Interviewer: How does a nanobody grip a surface where oily and aromatic side chains lie among charges and exposed backbone? Covering the first is favorable, but burying the others takes away their water. That is the problem posed by this site on a DUF2750 domain-containing protein from Gammaproteobacteria.

The target sequence is: MSVEIIGDREFITSVQGQDGVWVLMAGQSLYALPAEGGRALPVWSSAEKAEVFAENLNQRGLSPVFVPMSNFLGADWLGSSSLQIVDVLASPRYGQESLTYTADELRAKLKT

The starting nanobody is: EVQLVESGGGLVQAGGSLRLSCVASGINVETVAMAWYRQPPGNERDWVATILGGYTSYADSVKGRFTVSRDNAKNTLYLQMNSLEPEDTATYYCWDDANSIWGQGTLVTVSS

Predicted complex (target, then binder):
């Protein structure tokens, strides 16, 4: 449960237009949250949105990193058995409700 | 500077309910990712639940029985625990993802 059809289409259009998503990393460490069955991965439609989110984190050294769409949809990210991404949080912001997709839902939406 | 103070633990019979509280200072519970973990006696800490904005996720072992929520006016995170089982016996900790800070923990003992 987490499908959002009536929500903000801005995220999908933006990541398709730039052909990828932004994540937060500190070196090789990916910022993600624990979730049932794996991890919930926050991703952003712009580096600026990711930076704003990171300013609320005391984990200094987090920087936006761009992930091309082909990599994101493939075995290195959403298809990765080692990362175990089960949920994706679309452009989360403090003080606001975040759009959430399951990894399967987002792959389906972005492959069209 | 950031402090998390858990309370509400105690002794309860199997099938009973408890609500744990985590009062935060130095952060705004509305805007940061937070989680509940538990540490059964003699074991490692296990993830229980995650909350960020409207997103929540629960470990399989507690899904349907536990609910995480918050009261932004009191800057407090809650864990409502229903249908408690002896296997739920643990020290429960709230965790602030933004600062990587743990609370002191509150002990829950579920008797058969």
């Amino acid at each position: 449960m987490s499908v959002e059809i009536i929500g903000d289409r801005e995220f999908i259009t933006s990541v398709q237009g730039q052909d990828g998503v932004w994540v937060l990393m500190a070196g090789q460490s990916l910022y993600a949250l624990p979730a049932e069955g794996g991890r919930a991965l926050p991703v952003w439609s712009s580096a600026e949105k990711a930076e704003v989110f990171a300013e609320n984190l005391n984990q200094r050294g987090l920087s936006p990193v761009f992930v091309p769409m082909s990599n994101f949809l493939g075995a290195d990210w959403l298809g990765s058995s080692s990362l175990q991404i089960v949920d994706v949080l679309a452009s989360p912001r403090y003080g606001q409700e975040s759009l959430t997709y399951t990894a399967d839902e987002l792959r389906a939406k972005l492959k069209t | 500077e950031v402090q998390l103070v858990e309370s509400g633990g105690g002794l309860v019979q199997a099938g009973g309910s408890l609500r744990l509280s985590c009062v935060a200072s130095g952060i705004n519970v509305e805007t940061v990712a937070m989680a509940w973990y538990r540490q059964p006696p003699g074991n490692e800490r296990d993830w229980v639940a995650t909350i960020l904005g409207g997103y929540t996720s629960y470990a399989d072992s507690v899904k349907g029985r536990f609910t995480v929520s918050r009261d932004n006016a009191k800057n407090t995170l809650y864990l409502q625990m229903n249908s408690l089982e002896p296997e739920d016996t643990a020290t429960y900790y709230c965790w602030d993802d933004a600062n990587s800070i743990w609370g002191q923990g509150t002990l829950v003992t579920v008797s058969s």

Designer: All structures and binding changes here are computed predictions, with no measurement to confirm them. Numbering runs sequentially along each chain, without an antibody scheme. Every mutation is in the binder, and each variant is compared with the baseline, the best design so far.

Interviewer: What happens with Ser57 to Lys, in the CDR2 loop?

Designer: The serine rests against target Ala35 and hydrogen-bonds to the backbone of Glu36. This variant comes out behind in the prediction. Lysine forms a salt bridge with target Asp87, but the binder shifts and loses some packing on target Leu33. The new charge pair apparently cannot repay what is lost.

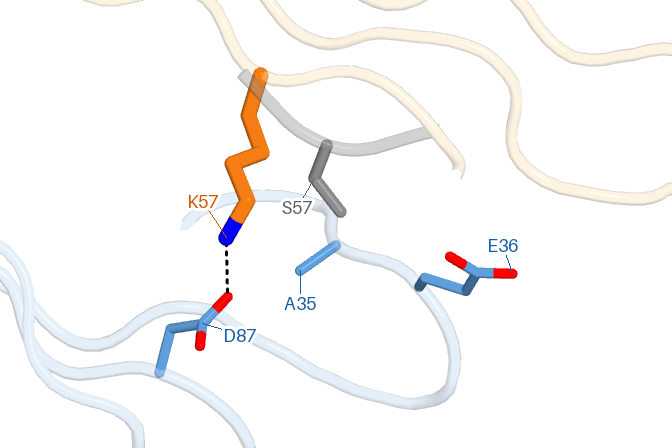
Ser57 to Lys near target Ala35, Glu36 and Asp87, with the old side chain gray, the new one orange and target residues blue. Only one of the repeated predictions is pictured each time, with dashes for its possible hydrogen bonds; the text counts only contacts that most of the models share.

Interviewer: And next door, Thr56 to Ile?

Designer: The threonine has no lasting contact with the target. The prediction is about level, so the baseline stays. Isoleucine finds no partner either, which probably explains the indifference.

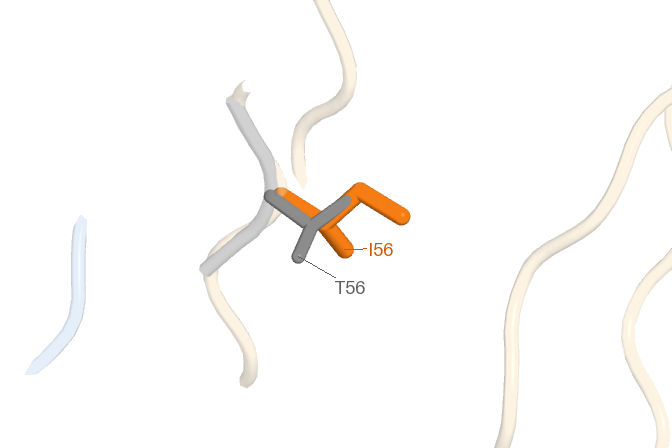
Thr56 to Ile, with no target residue near enough to draw.

Interviewer: What about Asn28 to Asp with Asp97 to Asn?

Designer: Asn28, in CDR1, has no steady partner, while Asp97, in CDR3, hydrogen-bonds to target Tyr31 and touches Leu33. The pair is less likely to bind, by the model. Asp28 gains a hydrogen bond to target Tyr94, and Asn97 trades target Tyr31 for the backbone of Ala32. That trade may be costly, though either mutation could be responsible.

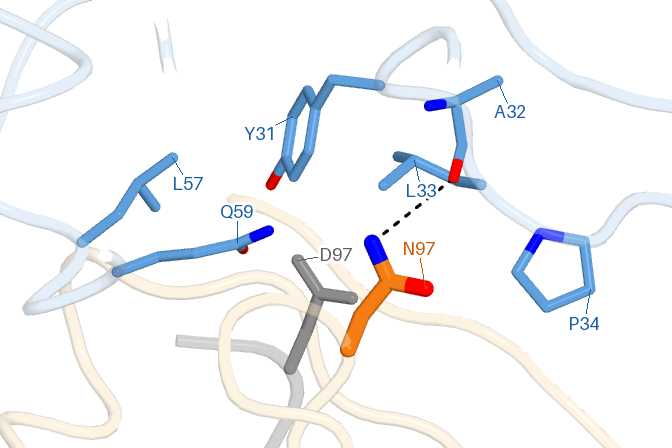
Asp97 to Asn beside target Tyr31, Ala32 and Leu33.

Interviewer: Suppose we combine Thr50 to Gly, Tyr55 to Thr and Ala98 to Pro.

Designer: In CDR2, Thr50 touches target Leu33 and bonds to the Pro34 backbone, while Tyr55 lies against target Ala40, Asp87, Leu89 and Thr100, hydrogen-bonding to Asp87. Ala98, in CDR3, meets target Leu57. The prediction puts this variant far behind. It has no reliable placement on the target, so contacts cannot explain the loss, though shrinking two contacting side chains is a plausible cause.

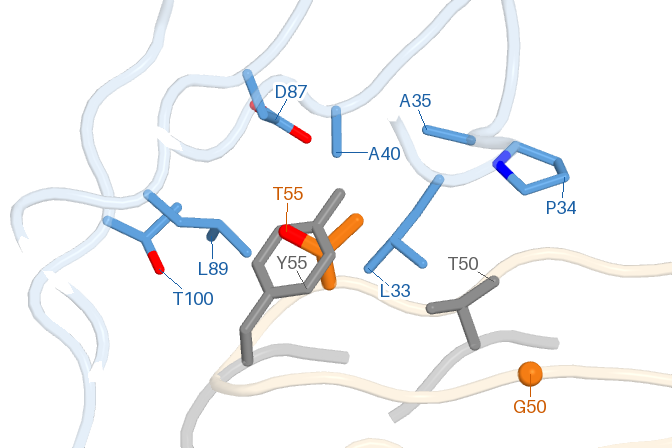
Tyr55 to Thr and Thr50 to Gly, with target Leu33, Pro34, Asp87 and Leu89.

Interviewer: How does Asp97 to Trp fare alone?

Designer: It replaces the aspartate that bonds to target Tyr31, and by the model binding becomes less likely. Tryptophan covers target Leu33 and Pro34 but lacks that hydrogen bond, suggesting that a small acidic group serves better here than added oily surface.

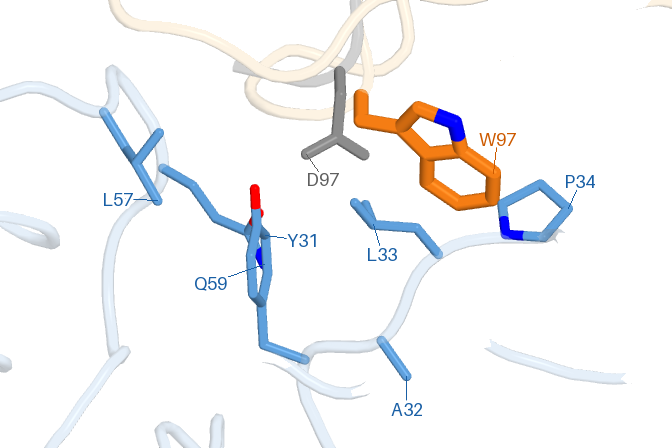
Asp97 to Trp beside target Tyr31, Leu33 and Pro34.

Interviewer: And Ser100 to Gln, also in CDR3?

Designer: The serine makes no steady contact. This variant comes out ahead in the prediction and becomes the baseline. Glutamine lies against target Arg60, presumably because its longer side chain spans a gap that serine cannot.

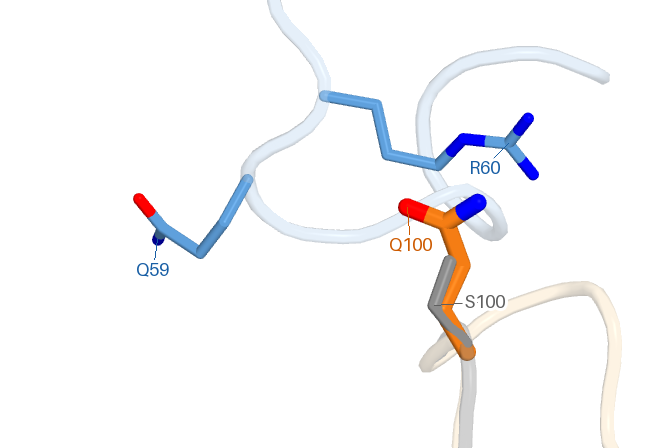
Ser100 to Gln near target Gln59 and Arg60.

Interviewer: What of Tyr55 to Phe, Asp97 to Asn and Gln100 to Ser?

Designer: Tyr55 bonds to target Asp87, and Gln100 touches target Arg60. In this baseline, Asp97 forms a salt bridge with that arginine besides its bond to target Tyr31. The variant falls behind in the prediction. Those interactions disappear and the binder shifts, with Phe55 on target Leu33 and Leu89. Losing a hydroxyl, a charge and some reach could each contribute.

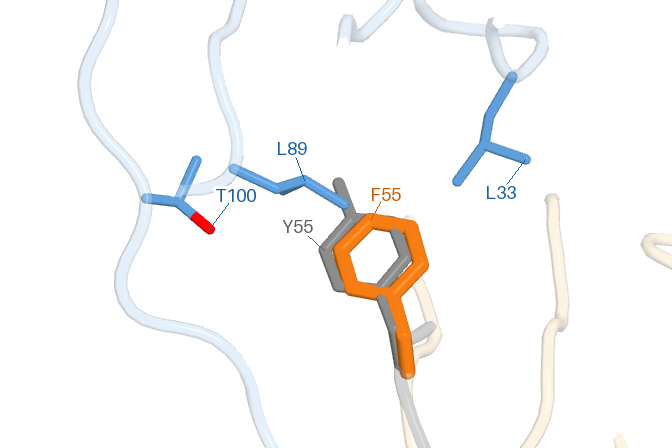
Tyr55 to Phe near target Leu33, Leu89 and Thr100, with the old binder laid onto the new pose.

Interviewer: What does Ala98 to His do?

Designer: Alanine sits against target Leu57. With histidine, the design is less likely to bind, by the model. The ring keeps that contact, touches target Asn56 and hydrogen-bonds to its backbone, so the contacts alone do not explain the loss.

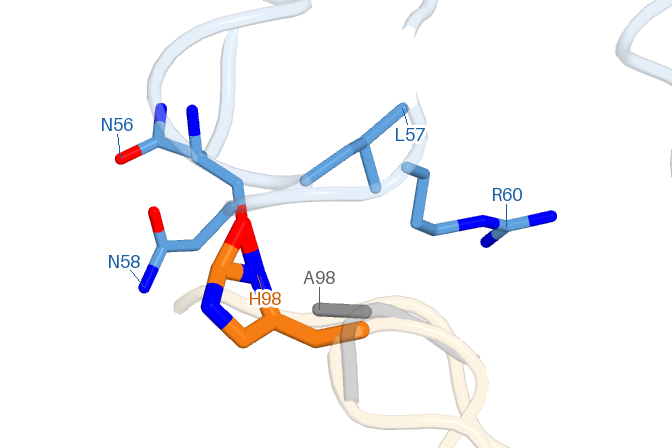
Ala98 to His beside target Asn56 and Leu57.

Interviewer: Take Leu52 to Val with Gly54 to Leu, both in CDR2.

Designer: Leu52 nestles against target Leu33 and Phe53, and Gly54 only grazes target Glu97. The prediction places the pair behind. In a shifted pose, valine touches target Leu33 and Tyr94 but misses Phe53, while Leu54 meets target Gly95 and Gln96. Shorter hydrophobic reach or crowding at the former glycine might be responsible.

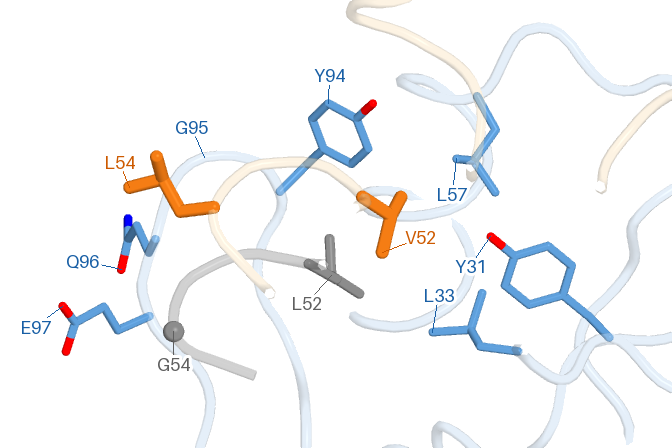
Leu52 to Val and Gly54 to Leu, with target Leu33, Tyr94, Gly95 and Gln96.

Interviewer: And Tyr55 to Ile with Ser57 to Asn?

Designer: Both old residues make hydrogen bonds, tyrosine to target Asp87 and serine to the target's Glu36 backbone. This variant is far less likely to bind, by the model. No dependable pose emerges, so I can only suspect that disturbing both CDR2 footholds is too much.

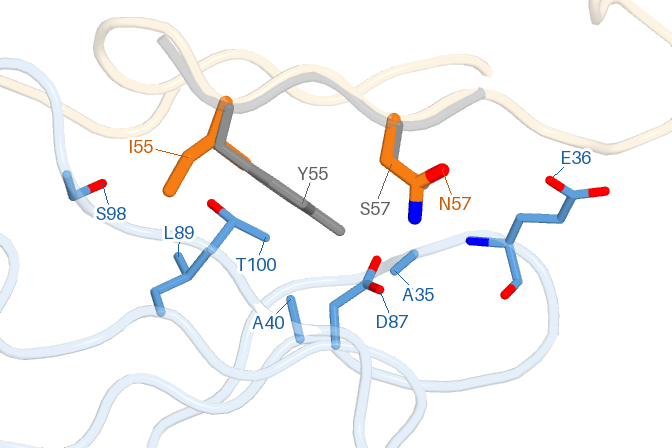
Tyr55 to Ile and Ser57 to Asn, laid onto the earlier pose, near target Glu36, Asp87 and Leu89.

Interviewer: How about Gly53 to Ser, Tyr55 to Phe and Gln100 to Ser?

Designer: Gly53 brushes target Gln96, Tyr55 occupies the patch around target Asp87, and Gln100 meets target Arg60. The combination comes out far behind in the prediction. As the binder shifts, Ser53 touches target Tyr94 and bonds to the Gly95 backbone, but the links to target Asp87 and Arg60 from the other two positions go. Those losses may outweigh the gain, and serine may also restrict a loop that glycine leaves flexible.

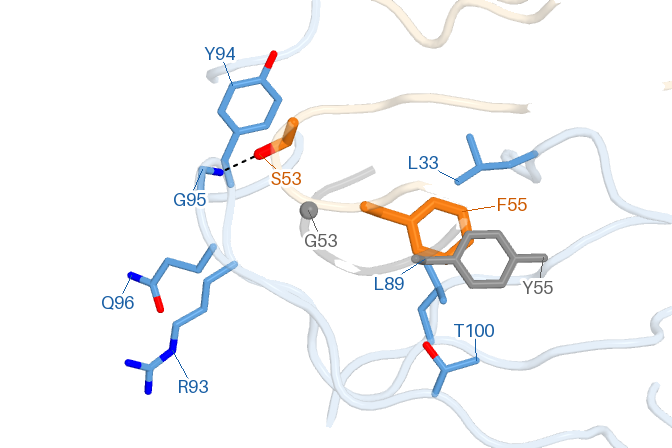
Tyr55 to Phe and Gly53 to Ser, with target Leu33, Leu89, Tyr94 and Gly95.

Interviewer: What follows from Leu52 to Ser with Tyr55 to Asn?

Designer: Leucine covers target Leu33 and Phe53, and tyrosine covers target Leu89 and its neighbors. By the model, binding is much less likely. The nanobody sits differently, with Ser52 bonding to target Tyr31 and Asn55 hardly touching anything. Small polar groups are probably poor cover for these oily surfaces.

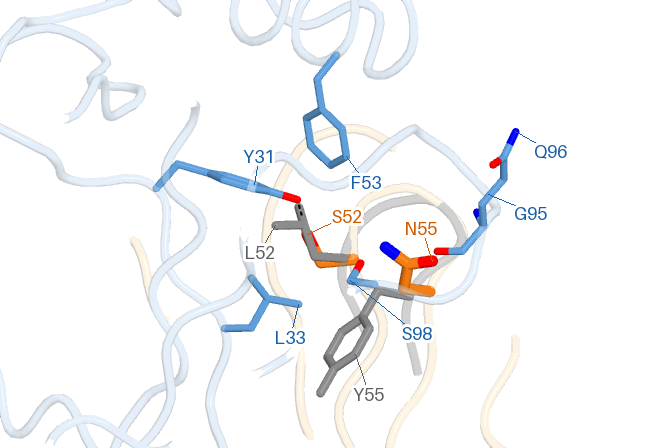
Tyr55 to Asn and Leu52 to Ser near target Tyr31, Leu33 and Phe53, with the old binder laid onto the new pose.

Interviewer: Consider Thr31 to Arg, Val32 to Ile and Tyr55 to His.

Designer: In CDR1, Thr31 touches target Tyr94 and Val32 has no steady partner. Tyr55 still bonds to target Asp87. The prediction puts this variant ahead, and all three mutations join the baseline. Arg31 lies along target Asn56, Leu57 and Asn58, bonding to the Asn56 backbone and pairing backbone to backbone with Asn58. Ile32 also touches target Asn58, while His55 keeps only target Leu89. The pose shifts, and the broader CDR1 contact may compensate for lost packing elsewhere, though no single mutation can be credited.

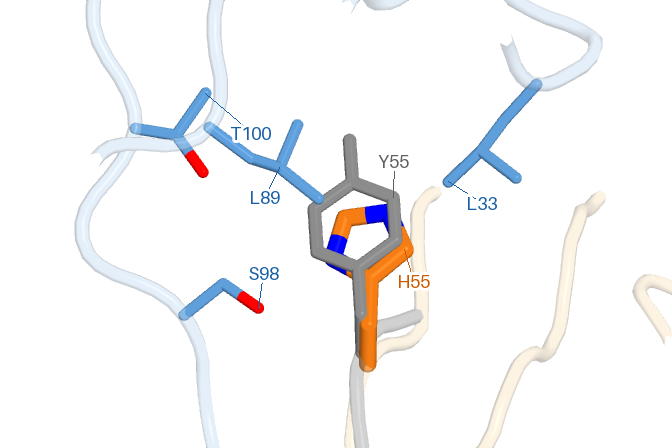
Tyr55 to His near target Leu33, Leu89 and Thr100, with the old binder laid onto the new pose.

Interviewer: What about binder Ala35 to Val with Asp97 to Ser?

Designer: Both now touch target Pro34, and Asp97 forms a salt bridge with target Arg39. The pair lands far behind in the prediction. Valine still meets the proline, but serine makes only glancing contacts, and binder Thr50 loses its bond to the proline's backbone. The missing salt bridge is a likely cause, perhaps compounded by valine's bulk.

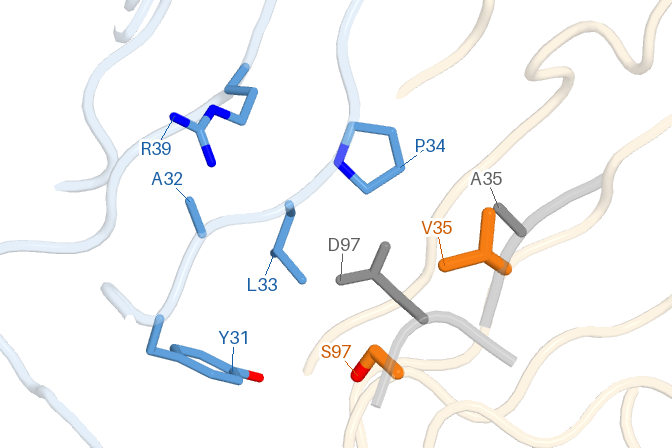
Asp97 to Ser and Ala35 to Val, with target Pro34 and Arg39.

Interviewer: And Ile32 to Thr with Ala98 to His?

Designer: Ile32 rests on target Asn58, and Ala98 now touches target Gln59. This variant is more likely to bind, by the model, and both mutations are kept. Threonine hydrogen-bonds to target Asn58, while histidine bonds to target Tyr31 and fits against it, Leu57 and Gln59. Histidine alone comes out behind on the earlier baseline, so either the shifted pose suits it better or threonine carries the gain.

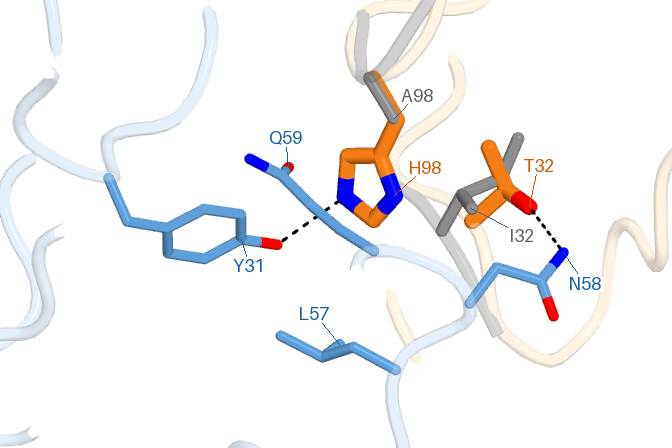
Ala98 to His and Ile32 to Thr among target Tyr31, Leu57, Asn58 and Gln59.

Interviewer: How do Arg31 to Gln, Leu52 to Glu and Gly53 to Arg fare?

Designer: Arg31 follows target Asn56 through Asn58, and Gly53 skims target Tyr94 and Gly95. Leu52 is now surrounded by target Tyr31, Leu33, Phe53, Leu57 and Tyr94. The variant comes out far behind in the prediction. There is no trustworthy pose to inspect, but putting a charge in that oily pocket is probably expensive.

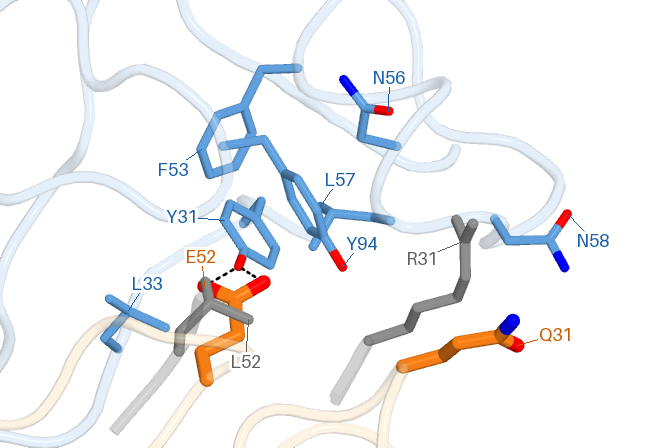
Leu52 to Glu and Arg31 to Gln, with target Leu33, Phe53, Asn56 and Asn58.

Interviewer: What about Thr32 to Asn with Gly54 to Leu?

Designer: Threonine bonds to target Asn58, and glycine lightly touches target Gly95 through Glu97. The model makes binding far less likely. Asparagine keeps the hydrogen bond, and leucine presses on target Gly95 and Gln96. Both variants containing Leu54 lose ground, hinting that the loop needs glycine's small size or flexibility, although neither isolates it.

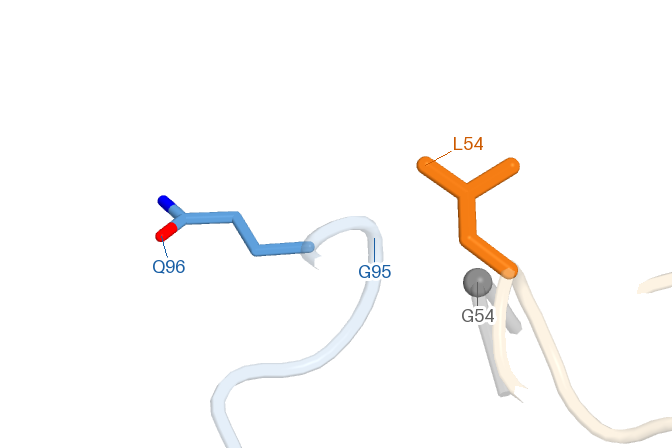
Gly54 to Leu beside target Gly95 and Gln96.

Interviewer: And Arg31 to Thr with Thr50 to Leu?

Designer: Arginine lies along target Asn56 through Asn58, and Thr50 bonds to the target's Pro34 backbone. This pair comes out behind in the prediction. Thr31 retains only the backbone pairing with target Asn58, and Leu50 touches target Leu33 and Pro34 without a hydrogen bond. The added oily contact seems insufficient to replace the lost bonds and arginine's long reach.

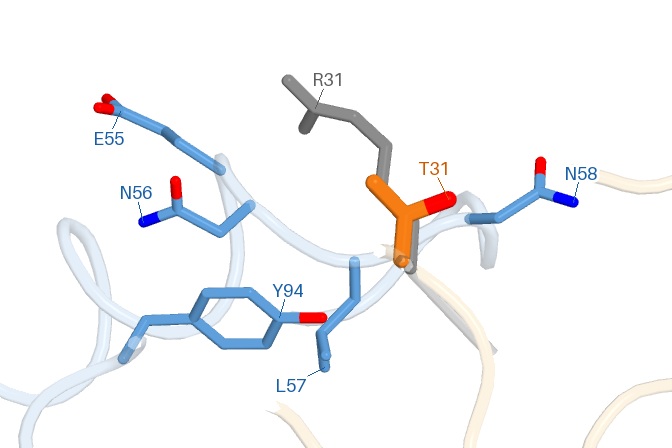
Arg31 to Thr near target Asn56, Leu57 and Asn58.

Interviewer: Which design is best overall?

Designer: The one carrying Thr31 to Arg, Val32 to Thr, Tyr55 to His, Ala98 to His and Ser100 to Gln. It comes out far ahead of the start in the prediction, with a confidently modelled interface.

Its sequence is: EVQLVESGGGLVQAGGSLRLSCVASGINVERTAMAWYRQPPGNERDWVATILGGHTSYADSVKGRFTVSRDNAKNTLYLQMNSLEPEDTATYYCWDDHNQIWGQGTLVTVSS

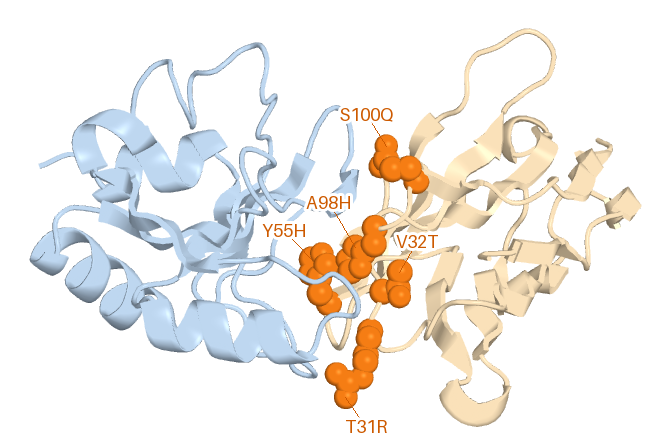
The whole final complex, with the target pale blue, the binder pale orange and side chains that differ from the start as orange spheres.

Interviewer: So what does this target want from a binder?

Designer: The predictions favor a hydrophobic center ringed by well-placed polar groups. Binder Leu52 fills the pocket around target Leu33 and Phe53, framework Trp47 covers target Pro34 through Glu36, and a ring at binder position 55 meets target Leu89. Around them, they favor a long Arg31 and a small polar Thr32 along target Asn56 through Asn58, the Thr50 hydroxyl at the target's Pro34 backbone, acidic Asp97 facing target Arg39, and His98 against target Tyr31. Gln100 helps when introduced, though it has no steady contact in the final pose.

They disfavor small or charged residues at binder position 52, losing the acid at 97, lysine at 57, and replacing the glycines at 53 and 54. Much of that rests on combined mutations, and a side chain's value can depend on its neighbors and the pose.